# Exploring a minibinder for a Chitinophaga PLAT domain protein

The target is a PLAT domain-containing protein from Chitinophaga.

Target sequence: MVETEVKSNTRSRNWHAKSVGKLTGPPYTITVIGEVGSGTAAPALKKNERKEDKKPGVLYLTCVGGTTSDQYAKVLYTEVISSHEEFTKVHIDDANGHITEFNVTIIHN

Starting binder: PSALFRALLRIFEARGGSERAYRYVMLAFRQVYDFIREVRDDLGLEDDPLFNAMLAQVRSDMRAMRAAYERYRAANQ

Folding the sequences together gives this model.
């Protein structure tokens, strides 16, 4: 069961995430950018509100409309957050399984 | 309007549509814009139409937020 996390065949690359805000206070934001294999419809990132085993500090996103194509489309997700450090990691999956996981760059201005 | 615009509009309105609230939400838009541009430039994709469309959407959202602020000012006179 260690390998029950099935890897998705969706192609993706060039993932970045940054959380930003002034030291003097809100608003704070997180922005996630990446490239995902595109079909006839543009892919998108959605917040995964239903994941029941979420780890603290991890932003869970679901990719919708990603494919195995080597024709990449850009995806963007952004959210107002409570602090620079609310999320330290992003986890991305789709209906077929795990796509990627990577660290958030935290900027303390 | 984008999901970011809707979230920032809610914050702006919850803070009474004040000039201080406006300045804070416009700062958030600028931070998002600058990050998208930094990634585009780091990847050498200055001519990429999808990156440039994302930047244009943020600019459009900023214009919409300015219009919302102008409406709040007019309504409070």
């Amino acid at each position: 069961m260690v390998e029950t996390e099935v890897k998705s065949n969706t192609r993706s690359r060039n993932w970045h995430a940054k959380s930003v805000g002034k030291l003097t206070g809100p608003p704070y934001t997180i922005t996630v950018i990446g490239e995902v294999g595109s079909g006839t419809a543009a892919p998108a990132l959605k917040k995964n509100e239903r994941k029941e085993d979420k780890k603290p500090g991890v932003l869970y996103l679901t990719c919708v409309g990603g494919t195995t194509s080597d024709q990449y489309a850009k995806v963007l997700y952004t959210e107002v957050i409570s602090s620079h450090e609310e999320f330290t990691k992003v986890h991305i999956d789709d209906a077929n399984g795990h796509i990627t996981e990577f660290n958030v760059t935290i900027i303390h201005n | 309007p984008s999901a970011l615009f809707r979230a920032l509009l809610r914050i702006f309105e919850a803070r009474g549509g004040s000039e201080r609230a406006y300045r804070y939400v416009m700062l958030a838009f600028r931070q998002v814009y600058d990050f998208i541009r930094e990634v585009r430039d780091d990847l050498g994709l200055e001519d990429d139409p999808l990156f440039n469309a994302m930047l244009a959407q943020v600019r459009s959202d900023m214009r919409a937020m300015r219009a919302a602020y102008e409406r709040y000012r007019a309504a409070n006179q």

Every structure and outcome here is a computer prediction, not a laboratory measurement.

## 1. What does V32Y do in the binder's second helix?

Result: It ranks worse than the starting design. The binder's Val32 rests against target Thr29, while the tyrosine variant cannot be placed on the target with confidence. The ring may be too bulky for this spot.

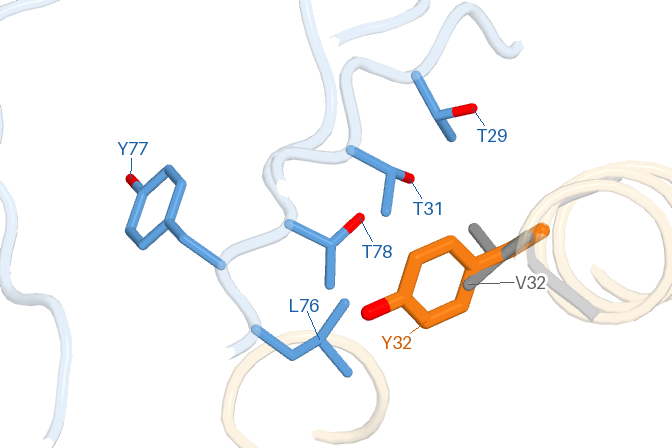
V32Y overlaid on the earlier pose near target Thr29 and Thr78, with the old side chain gray, the new one orange and target residues blue. These views use one predicted model apiece and draw its polar contacts as dashes; the discussion ignores those that don't recur across predictions.

## 2. How does L4F fare in the first helix?

Result: It comes out ahead in the prediction and becomes the running best. The binder's Leu4 touches only target Thr78, whereas phenylalanine extends along the strand to Glu79 and Val80, probably burying more surface. Binder Gln31 also gains hydrogen bonds to target Thr29 and the backbone of Pro27.

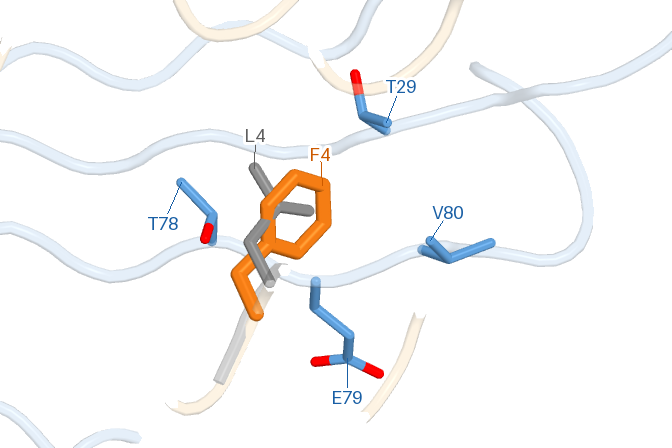
L4F beside target Thr78, Glu79 and Val80.

## 3. What happens when L27E adds a charge to the second helix?

Result: The predicted gain is large, and the replacement is kept. Like the leucine, binder Glu27 lies against target Pro27, but it also forms a salt bridge with target Lys22. That pairing of opposite charges is the likely benefit.

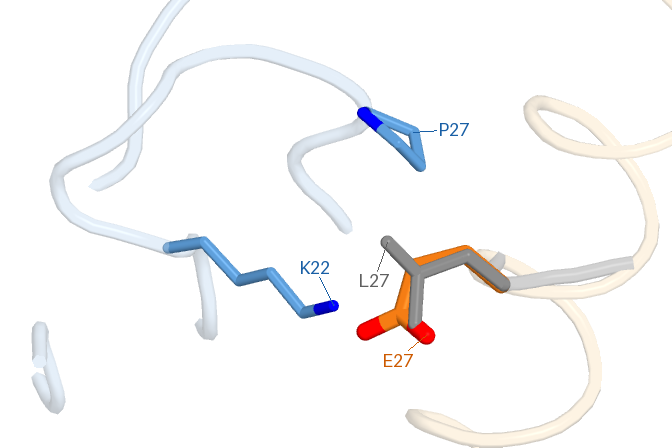
L27E with target Lys22 and Pro27.

## 4. What about A28P/F51N, in the second and third helices?

Result: The pair ranks worse than the running best. Binder Pro28 adds target Thr29 to alanine's contact with Pro27, while binder Asn51 loses phenylalanine's contact with target Ile33 and only grazes Lys74. The binder's Gln31 also loses its hydrogen bonds to the target backbone. Proline may distort the helix, though either replacement could be responsible.

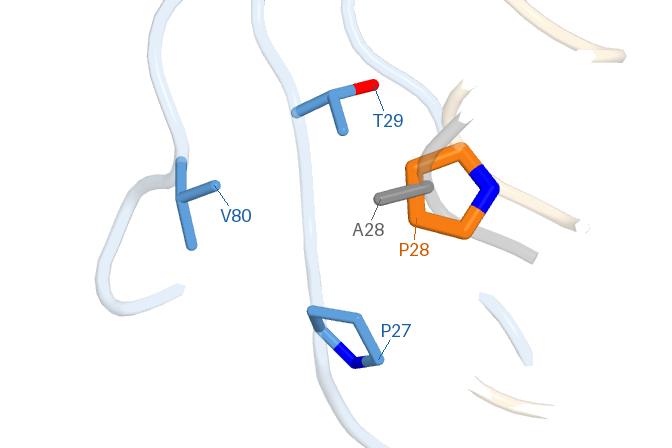
A28P near target Pro27, Thr29 and Val80.

## 5. How does A28I compare?

Result: It is a far poorer predicted binder. The binder's Ala28 touches just Pro27 on the target, and isoleucine also reaches Thr29 and Val80. However, binder Phe4 leaves target Glu79 and Val80, and binder Gln31 loses its bond to the Thr29 backbone. The larger side chain seems to wedge its neighbors away.

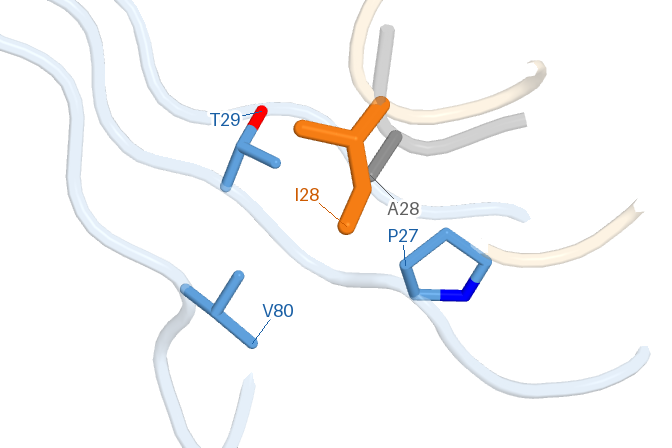
A28I among target Pro27, Thr29 and Val80.

## 6. What does Q31I change in the middle of the second helix?

Result: The calculation strongly disfavors it. The binder's Gln31 hydrogen-bonds to the target's Thr29 side chain and to the backbone of Pro27 and Thr29. Isoleucine retains the packing against target Val20, but its side chain cannot make these bonds, which probably explains the loss.

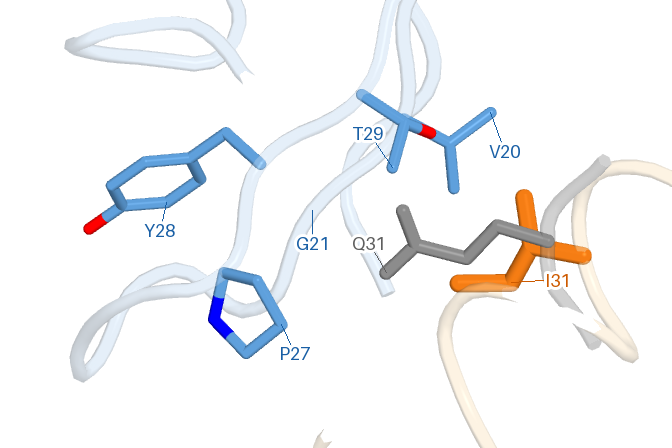
Q31I facing target Val20, Pro27 and Thr29.

## 7. How does the second helix respond to A28V/E38Y?

Result: This variant falls far behind in the prediction. It enlarges binder Ala28, beside target Pro27, and removes the charge that pairs binder Glu38 with target Lys18. Either could hurt, and no reliable bound arrangement emerges to help distinguish them.

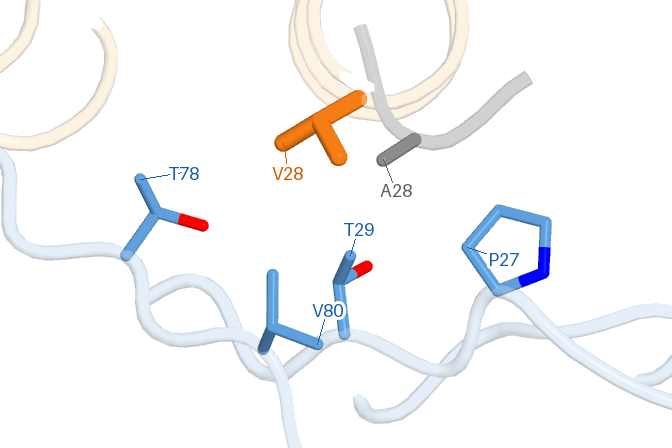
A28V near target Pro27, Thr29, Thr78 and Val80.

## 8. What do the aromatic replacements E27W/L43Y bring?

Result: They bring a large predicted loss. In the running best, binder Glu27 pairs with target Lys22, and binder Leu43, at the end of the second helix, brushes target Asn14 and His16. The variant's placement is uncertain, so lost charge and added bulk are only possible causes.

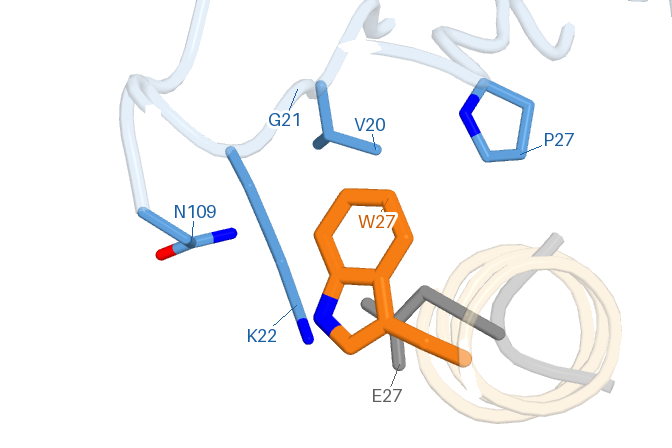
E27W near target Val20, Lys22 and Pro27.

## 9. What does an extra hydroxyl do in F4Y?

Result: Tyrosine ranks worse, so the binder keeps Phe4. The ring still meets target Thr78 and Glu79 but loses Val80. The polar hydroxyl may shift it off that nonpolar side chain.

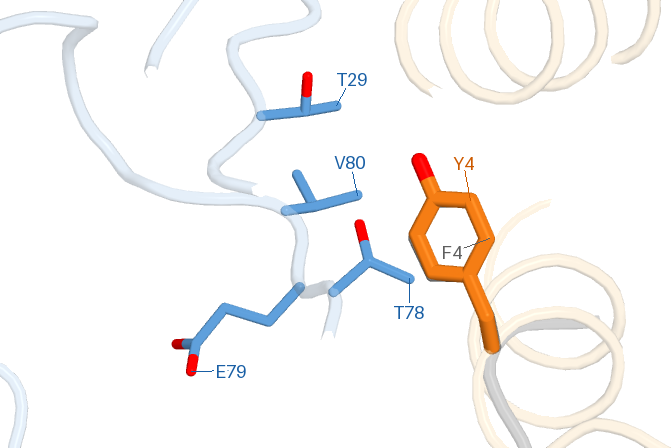
F4Y alongside target Thr78, Glu79 and Val80.

## 10. How does M54V fare in the third helix?

Result: It is a poorer predicted binder. The binder's Met54 lies across target Lys74 and Leu76, while valine only skims Leu76. The short, branched side chain apparently lacks the reach.

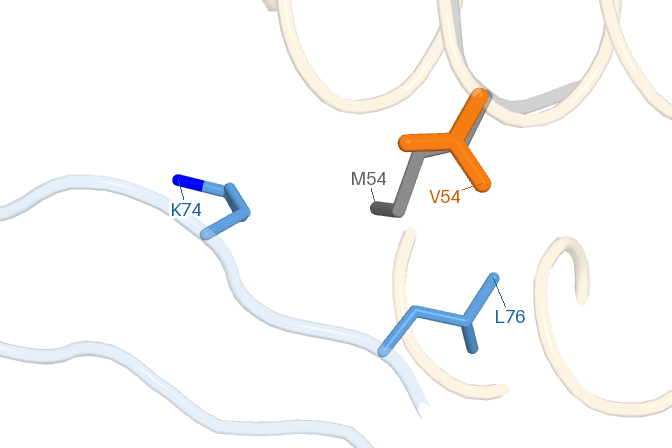
M54V opposite target Lys74 and Leu76.

## 11. What about L50D, earlier in that helix?

Result: The calculation favors it, and it joins the running best. Both leucine and aspartate contact target Lys74, and binder Leu8 and Ile11 now touch target Val80. A negative charge plausibly suits the nearby lysine, although no new salt bridge appears.

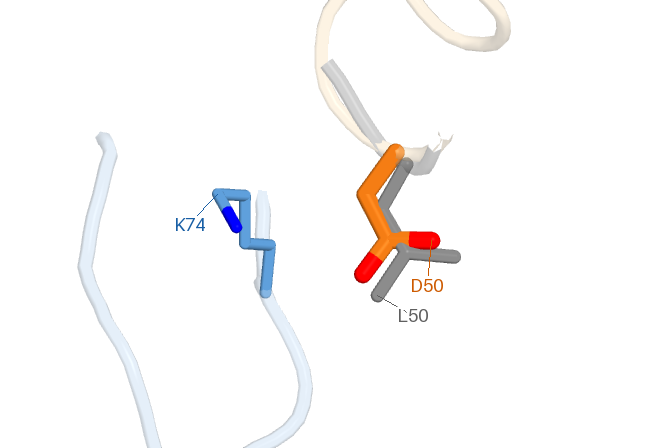
L50D next to target Lys74.

## 12. What follows from Y24I/L43N, at opposite ends of the second helix?

Result: The pair ranks far worse. Binder Tyr24 covers target Pro26 and Pro27, while isoleucine reaches only Pro27. Binder Asn43, like the leucine, hardly meets the target. The binder's Glu27, Ala28 and Gln31 all lose interactions with target Pro27, but neither replacement can be singled out.

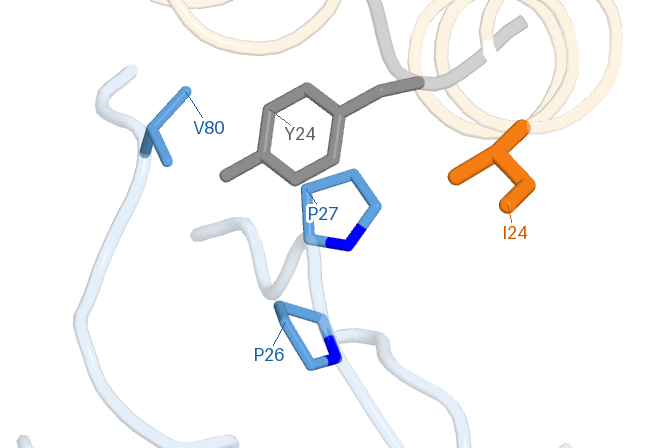
Y24I near target Pro26, Pro27 and Val80.

## 13. What happens when F51S removes a ring from the third helix?

Result: The prediction is about level, and Phe51 stays in the binder. Serine gives up target Ile33 but keeps Lys74. Meanwhile, binder Asp50 gains a hydrogen bond to the Lys74 backbone and binder Met54 reaches target Val75, which may compensate.

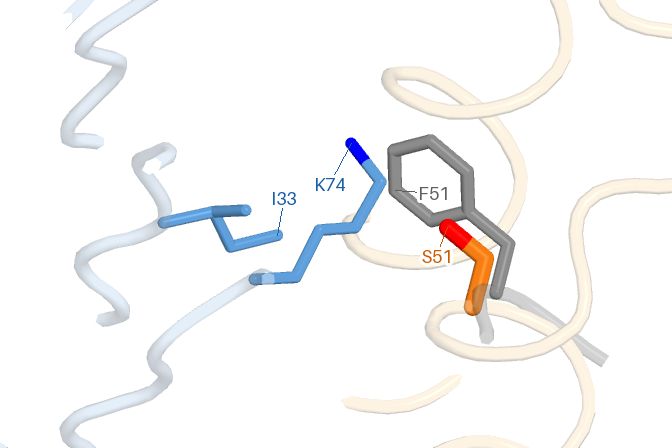
F51S with target Ile33 and Lys74.

## 14. How do the opposite charges of L43R/L45E fare?

Result: They give a predicted gain, and both are carried forward. Binder Leu43 only grazes target His16, and Leu45, in the following loop, has no consistent target contact. Now binder Arg43 touches target Asn14 and forms a salt bridge with Glu35, while binder Glu45 forms one with target Lys74.

Each new residue also sits near a like charge on the target, Arg43 near Lys74 and Glu45 near Glu35. The attractions appear to outweigh the repulsions, though the credit belongs to the pair.

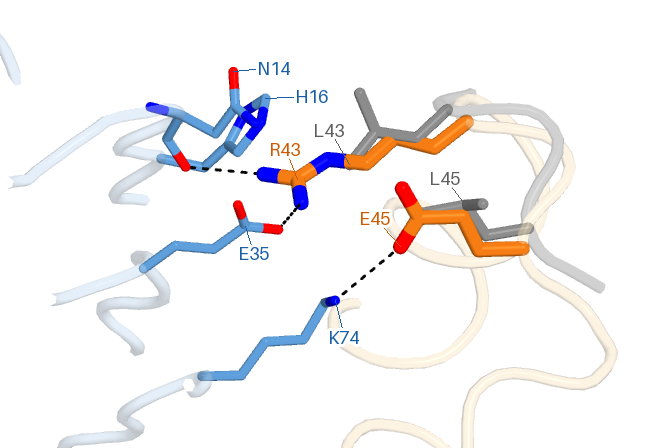
L43R/L45E beside target Asn14, His16, Glu35 and Lys74.

## 15. What does different branching do in I36L?

Result: It ranks about the same and is not adopted. On the binder's second helix, Ile36 contacts target Ile33 and Leu76, and leucine keeps only Leu76. Binder Val39 loses target His16 and Ile33, while binder Met54 trades target Val75 for Ile33. This patch seems able to repack.

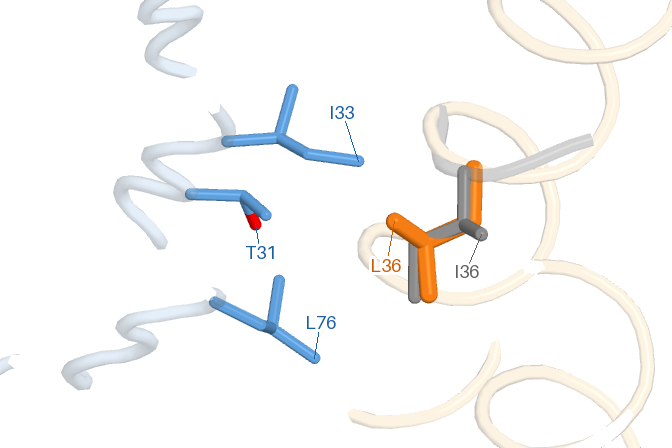
I36L near target Thr31, Ile33 and Leu76.

## 16. How does Y24R compare?

Result: The prediction is essentially unchanged, so the binder keeps Tyr24. Arginine exchanges packing against target Pro26 and Pro27 for a hydrogen bond to the backbone of target Thr24. Its binder neighbors lose the same Pro27 interactions as in Y24I/L43N, so those losses alone do not explain that earlier outcome.

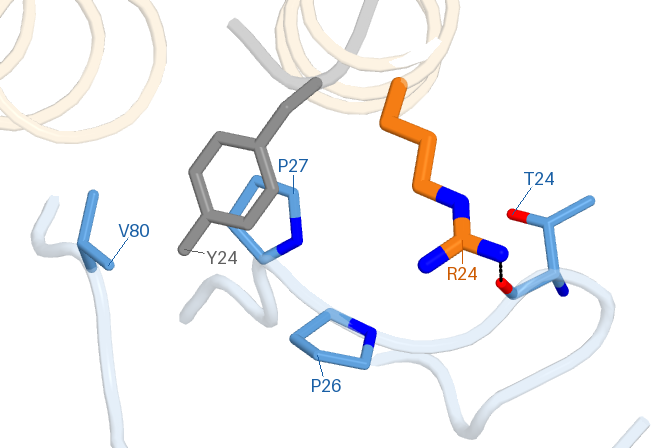
Y24R with target Thr24, Pro26 and Pro27.

## 17. What does a larger ring do in Y24W?

Result: It roughly ties with the running best, which stands. Tryptophan covers target Pro26 and Pro27 as tyrosine does, and finds no new partner.

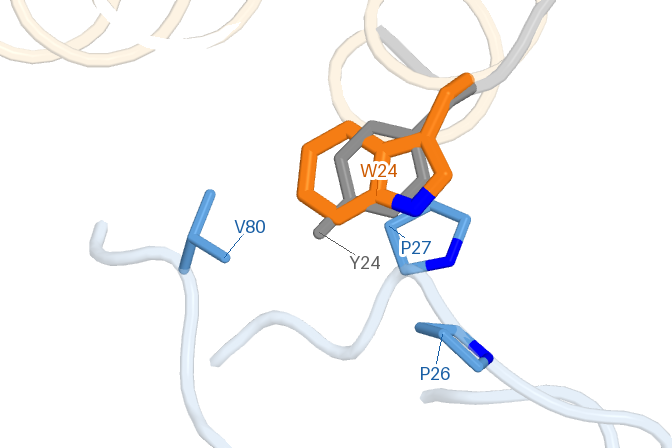
Y24W beside target Pro26 and Pro27.

## The overall best design

The best design carries L4F/L27E/L43R/L45E/L50D. It is a far better predicted binder than the start, with a confidently modelled interface.

Final sequence: PSAFFRALLRIFEARGGSERAYRYVMEAFRQVYDFIREVRDDRGEEDDPDFNAMLAQVRSDMRAMRAAYERYRAANQ

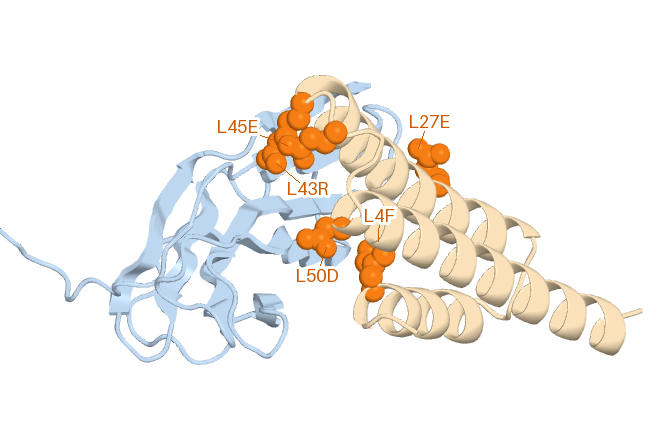
The final complex, with the target pale blue, the binder pale orange and side chains that differ from the start as orange spheres.

## What this target wants from a binder

Around target Pro27 and Thr29, the predictions favor a small Ala28 and a hydrogen-bonding Gln31 on the binder. They also prefer glutamate to leucine at binder position 27, although its salt bridge to target Lys22 is not seen in the final model.

Along the target strand from Lys74 to Val80, they favor nonpolar side chains of suitable size: the binder's Phe4, Val32 and Met54. Binder Phe35 and Val39 cover target His16 and Ile33, and binder Glu38 pairs with target Lys18, but no variant isolates their contributions.

Near target Glu35 and Lys74, charges are favored over leucines, with binder Arg43, Glu45 and Asp50 joining the existing Asp48. Binder positions 24, 36 and 51 tolerate some variation.

The predictions argue against extra bulk at binder positions 28 and 32, a hydroxyl on Phe4, a nonpolar replacement for Gln31 and a shorter side chain in place of Met54.